# Editing a nanobody against a bacterial putative pre-16S rRNA nuclease

Target, the putative pre-16S rRNA nuclease: MIVLALDPGSRRVGVALSDPGGSFAFPQPPIEVTAGDGHLAAIARLVAERQVERIVVGLPIGLDGREGPAAKSARRFAAAVERATGRPVELFDERFTTTQAHREMIAAGRKRKHRRGAVDSAAAALLLESWLAARQEPHP

Starting nanobody binder, numbered sequentially along the chain: EVQLVESGGGLVQAGGSLRLFCAASGFPVSFYMMAWLRQAPGKRREWVALIGILGRTKYADSVKDRFTISRDNAKNTVSLQMNSLKPEDTAIYFCARPITYDDWLWGQGTQVTVSS

All structures and binding outcomes here are computer predictions, not measurements.

## The binder's three loops

Q: Trial 1 takes the starting design as the reference. Binder Ile53 in CDR2 packs on target Ala125, Leu126 and Glu129, with a backbone hydrogen bond to Glu129. Binder Tyr101 in CDR3 packs on target Phe26 and Arg50, and its backbone bonds to Pro27 and Gln28. How do p.Ile53Val and p.Tyr101Leu together look for binding?

A: Poor; predicted binding deteriorates. Val53 only grazes its three target partners. Leu101 packs on target Asp19, Phe26 and Arg50, but the backbone bonds at both positions disappear. The shorter valine may underfill its site, though either edit could be responsible.

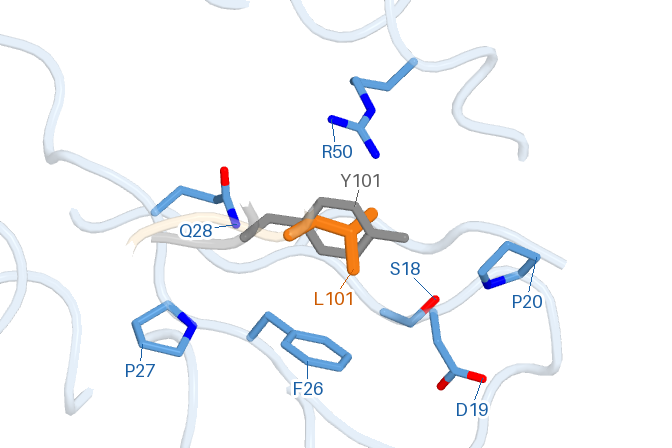
The p.Tyr101Leu edit near target Asp19, Phe26, Pro27, Gln28 and Arg50, with the old side chain gray, the new one orange and target residues blue. In every panel, a dashed line is a polar contact in that particular model; the discussion ignores those that don't recur across predictions.

Q: Binder Pro98 in CDR3 rests on target Pro27. What happens to affinity when trial 2 introduces p.Pro98Ala?

A: Predicted affinity falls. The binder shifts, and Ala98 meets target Phe26 instead. Despite some new contacts, binder Thr100 and Trp104 lose their packing, and binder Asp102 loses its salt bridge to target Arg50. Proline's rigid ring probably holds the loop in shape.

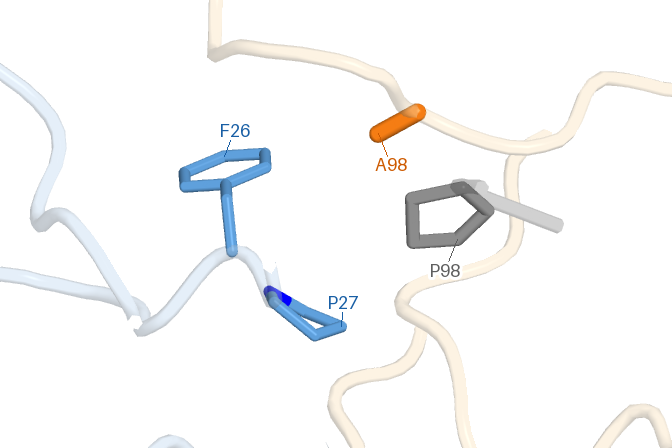
The p.Pro98Ala edit beside target Phe26 and Pro27.

Q: Binder Gly26 in CDR1 has no steady target contact, while Gly52 in CDR2 brushes target Phe24 and Glu129. What happens to binding in trial 3, the variant with p.Gly26Phe and p.Gly52Asn?

A: It likely goes down sharply, and no reliable bound arrangement emerges. Replacing a glycine can strain a loop, and asparagine may suit the aromatic Phe24 poorly, but the two effects cannot be separated.

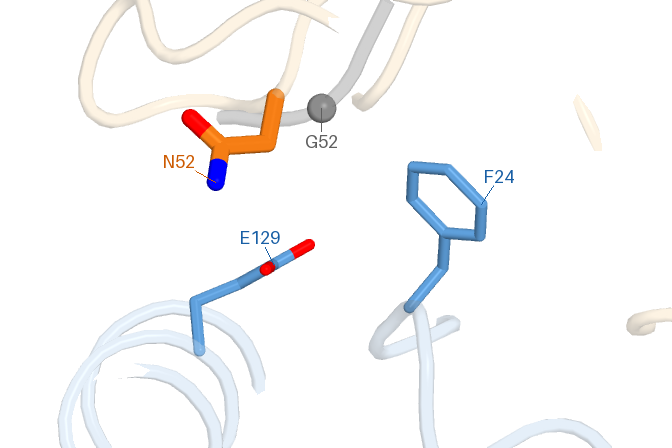
The p.Gly52Asn edit beside target Phe24 and Glu129.

Q: Binder Leu50 in CDR2 packs on target Phe24, and binder Asp102 in CDR3 pairs with target Arg50. Are p.Leu50Ser and p.Asp102Met, in trial 4, expected to increase affinity?

A: No; a large decrease is expected. Ser50 still touches Phe24, but Met102 finds no steady partner, and binder Leu54 loses its backbone bond to target Glu129. The missing salt bridge is a plausible cause, although the smaller serine may contribute.

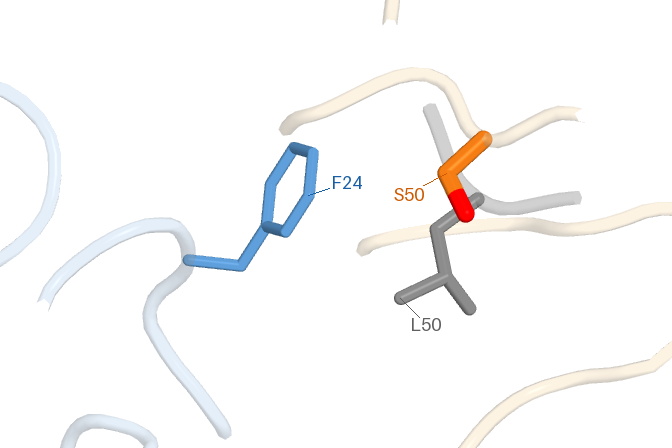
The p.Leu50Ser edit beside target Phe24.

## CDR3 and the target's Phe26 to Pro29 stretch

Q: The reference still has Tyr101, lying against target Phe26 and Arg50 and bonding through its backbone to Pro27 and Gln28. How does p.Tyr101Phe look for binding in trial 5?

A: Unremarkable, with predicted binding about unchanged. Phe101 packs on target Asp19 and Phe26 without those backbone bonds. Elsewhere, binder Tyr32 gains a hydrogen bond to the backbone of target Ala118, while Leu54 loses its bond to Glu129. The tyrosine hydroxyl appears dispensable, and the reference stays.

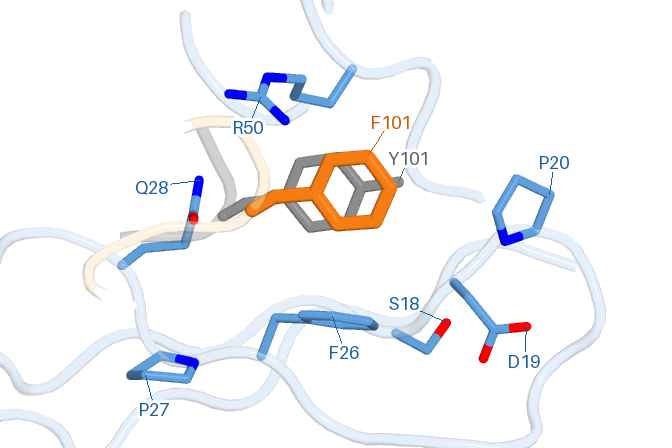
The p.Tyr101Phe edit near target Asp19, Phe26, Pro27, Gln28 and Arg50.

Q: Binder Ser30 in CDR1 lightly touches target His102, and Tyr101 sits against target Phe26 and Arg50. What happens to affinity when trial 6 introduces p.Ser30Phe and p.Tyr101Lys?

A: Predicted affinity falls steeply, with no dependable placement of the binder. Lysine would bring a positive charge near target Arg50, and phenylalanine might crowd His102. Either could explain the loss.

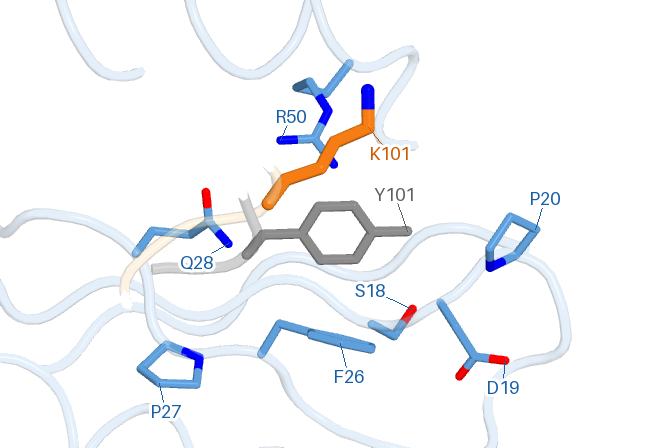
The p.Tyr101Lys edit near target Asp19, Phe26, Gln28 and Arg50.

Q: Trial 7 changes only binder Tyr101, the neighbor of target Phe26, Pro27, Gln28 and Arg50. What happens to binding in the p.Tyr101Ile variant?

A: It likely goes up, and this becomes the reference. Ile101 keeps the packing on Phe26 and the backbone bond to Gln28. It adds no partners, so contacts alone do not explain the gain. Isoleucine branches close to the backbone and may steady the loop while still offering a substantial hydrophobic surface.

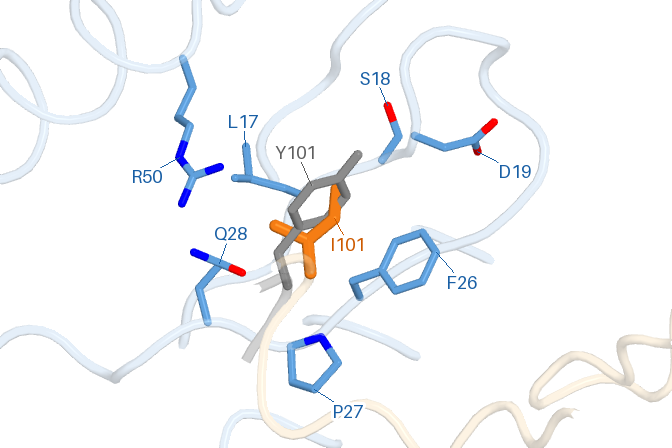
The p.Tyr101Ile edit near target Phe26, Pro27, Gln28 and Arg50.

Q: In the new reference, binder Thr100 packs on target Gln28 and Pro29. Is p.Thr100Val, in trial 8, expected to increase affinity?

A: No; a large decrease is expected. Val100 touches the same residues, but binder Ile101 loses its backbone bond to Gln28, and binder Arg56 leaves target Ser23. Valine has nearly threonine's shape, which suggests that the hydroxyl matters, perhaps by organizing the loop or interacting with water.

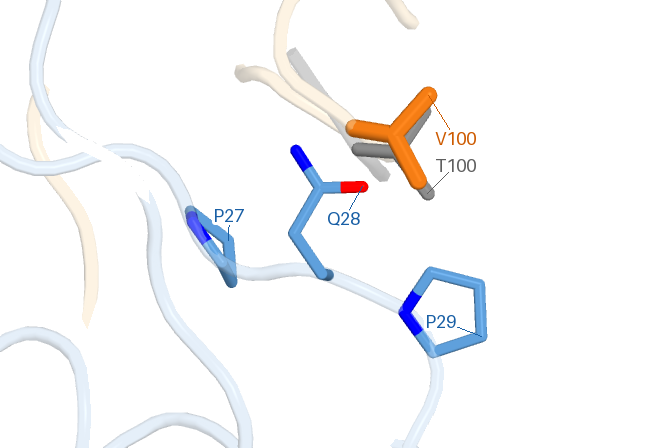
The p.Thr100Val edit beside target Pro27, Gln28 and Pro29.

## CDR1, CDR2 and the target's helices

Q: Binder Gly52 makes only glancing contact with target Phe24 and Glu129. How does p.Gly52Leu look for binding in trial 9?

A: Promising: predicted binding improves, and the edit joins p.Tyr101Ile in the reference. Leu52 packs on both residues, probably filling space that glycine leaves empty. In CDR1, binder Phe31 reaches target Ala122 and Tyr32 bonds to the backbone of Ala118, although binder Arg56 leaves Ser23. Position 52 can evidently take a side chain, so trial 3's loss may reflect asparagine's polarity or the accompanying edit.

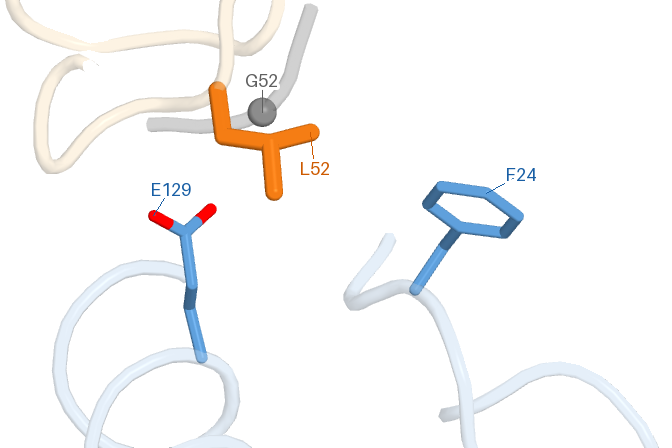
The p.Gly52Leu edit beside target Phe24 and Glu129.

Q: Binder Tyr32 packs on target Pro27 and Ala122 and hydrogen-bonds to the backbone of Ala118. Binder Lys58 in CDR2 packs on target Phe24. What happens to affinity when trial 10 introduces p.Tyr32Phe and p.Lys58Arg?

A: Predicted affinity rises, and both edits enter the reference. Phe32 gives up the hydrogen bond but adds target Val119 to its packing, while Arg58 only skims Phe24 and Gln136. Binder Val2 and Phe31 also reach target Ala118 and Gly109, respectively. A plain aromatic ring may suit this nonpolar patch, but neither edit is tested alone.

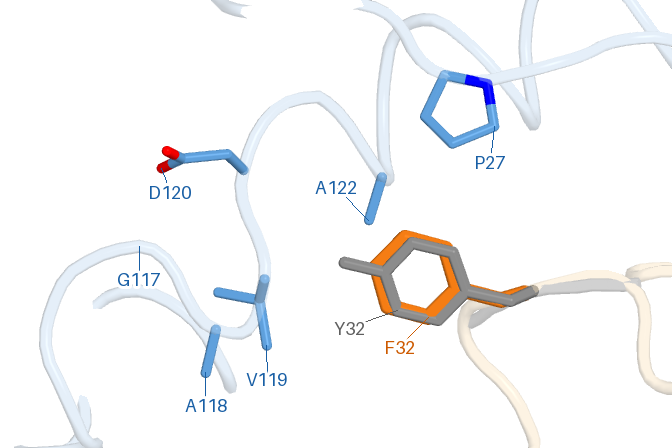
The p.Tyr32Phe edit near target Pro27, Ala118, Val119 and Ala122.

Q: Binder Ile53 now packs on target His102, Ala125, Leu126 and Glu129, with its backbone bonded to Glu129. What happens to binding in trial 11, the p.Ile53Asp variant?

A: It likely drops a long way, and no convincing complex is predicted. Aspartate would put a negative charge against nonpolar Ala125 and Leu126 and beside acidic Glu129. Together with valine's weak contact in trial 1, this suggests that the site needs a hydrophobic side chain with enough reach.

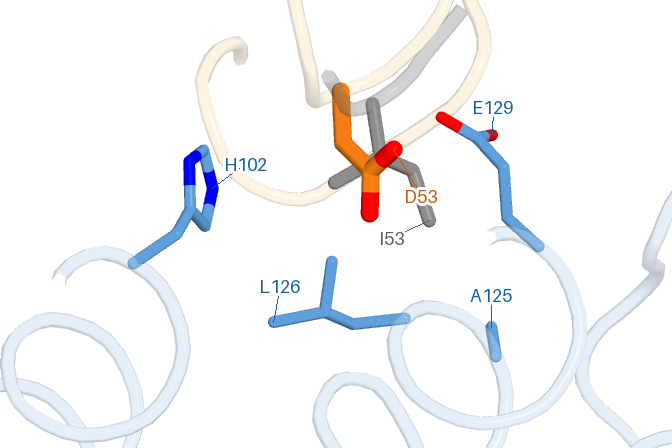
The p.Ile53Asp variant laid onto the earlier design's pose, near target His102, Ala125, Leu126 and Glu129.

Q: Next door, binder Leu54 packs on target His102, Leu126, Glu129 and Ser130, and also bonds through its backbone to Glu129. Is p.Leu54His, in trial 12, expected to increase affinity?

A: No; a large decrease is expected. His54 adds hydrogen bonds to Glu129 and Ser130 but loses the packing on His102. Farther away, binder Val2 leaves target Ala118 and Ile101 loses its bond to Gln28. The new bonds probably fail to repay the cost of stripping water from a polar ring and giving up leucine's fit.

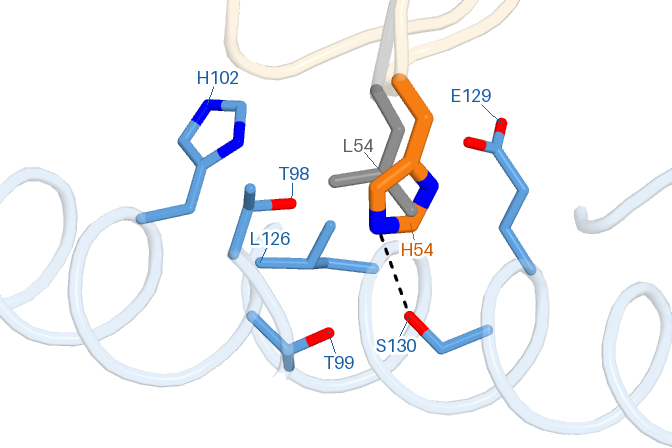
The p.Leu54His edit near target His102, Leu126, Glu129 and Ser130.

## Around the target's Arg50 and Phe24

Q: Binder Ile101 packs on target Phe26 and bonds to Gln28, while binder Asp102 forms the salt bridge with target Arg50. How do p.Ile101Val and p.Asp102Thr look for binding in trial 13?

A: Very poor; predicted binding deteriorates greatly. Val101 keeps Phe26 but loses the backbone bond, and Thr102 has no lasting contact. Binder Pro98 and Thr100 also come away from target Pro27 and Pro29. Losing the charge pair may loosen CDR3, though the smaller valine could share the blame.

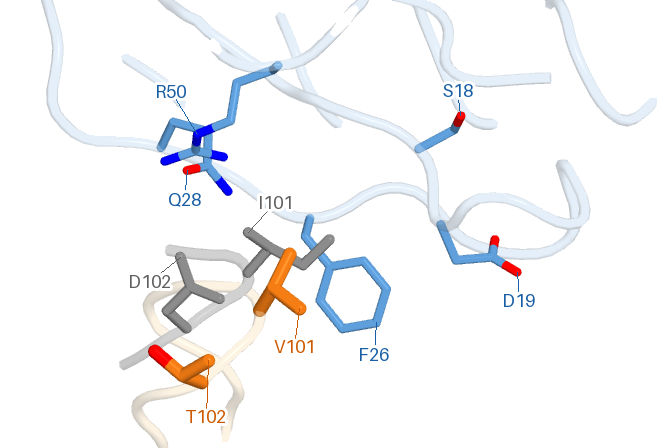
The p.Ile101Val and p.Asp102Thr edits near target Phe26, Gln28 and Arg50.

Q: Binder Phe32 packs on target Pro27, Val119 and Ala122, and Asp102 again pairs with target Arg50. What happens to affinity when trial 14 introduces p.Phe32Leu and p.Asp102Leu?

A: Predicted affinity falls sharply, leaving the binder's position uncertain. Leu32 may cover its patch less fully, and Leu102 cannot form a salt bridge. Every variant lacking Asp102 fares much worse, which points to its charge, but each carries a second edit.

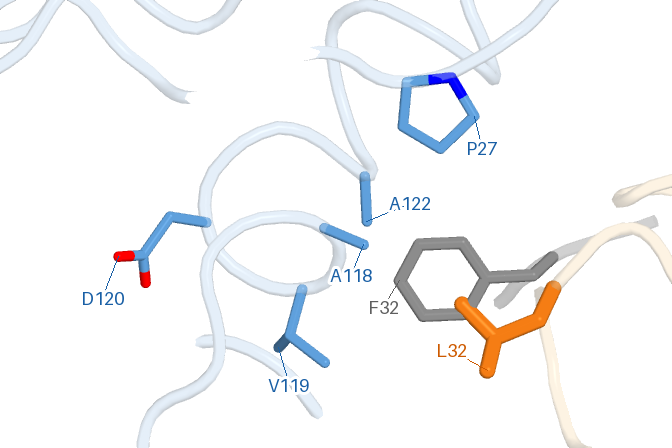
The p.Phe32Leu edit near target Pro27, Val119 and Ala122.

Q: Binder Leu50 still lies against target Phe24. What happens to binding in trial 15, the p.Leu50Arg variant?

A: It likely stays put, so the reference is kept. The binder's new Arg50 also packs on Phe24, perhaps using its long carbon chain much as leucine does. This tolerance makes p.Asp102Met the likelier culprit in trial 4, without ruling out the small serine.

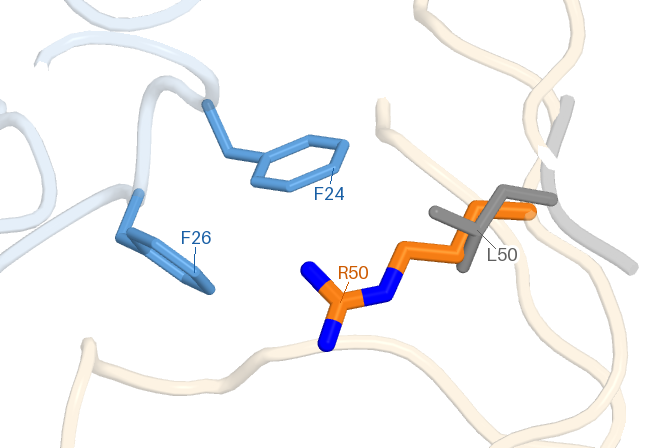
The p.Leu50Arg edit beside target Phe24 and Phe26.

## The whole interface

The best design carries p.Tyr32Phe, p.Gly52Leu, p.Lys58Arg and p.Tyr101Ile. It is predicted to bind far better than the starting design, with a confidently modelled interface.

Final sequence: EVQLVESGGGLVQAGGSLRLFCAASGFPVSFFMMAWLRQAPGKRREWVALILILGRTRYADSVKDRFTISRDNAKNTVSLQMNSLKPEDTAIYFCARPITIDDWLWGQGTQVTVSS

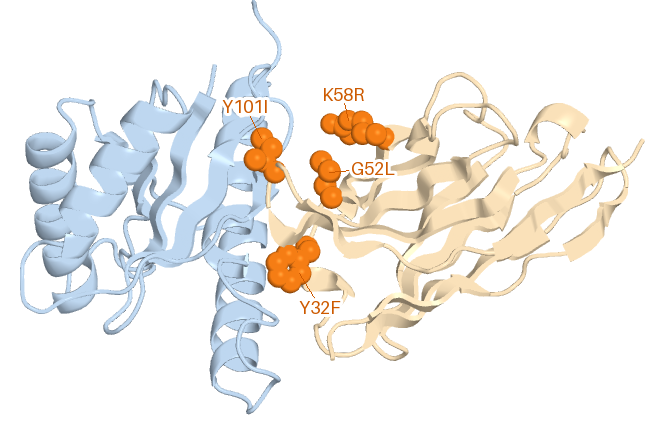
The whole final complex, with the target pale blue, the binder pale orange and side chains that differ from the start shown as orange spheres.

The predictions favor hydrophobic packing in CDR2: Leu52 against target Phe24 and Glu129, with Ile53 and Leu54 on the helix bearing Leu126 and Glu129. In CDR1, the favored design lays Phe31 on target Met105 and Ile106, and Phe32 on Pro27, Val119 and Ala122. Binder position 50 accepts leucine or arginine, while Arg58's own contribution is unresolved.

In CDR3, the predictions favor rigid Pro98, hydroxyl-bearing Thr100 and branched Ile101 along target Phe26 to Pro29, and probably an acidic residue at 102 facing target Arg50. They argue against aspartate at binder position 53, histidine at 54, alanine at 98 and valine at 100, and against trading good hydrophobic fit for extra hydrogen bonds.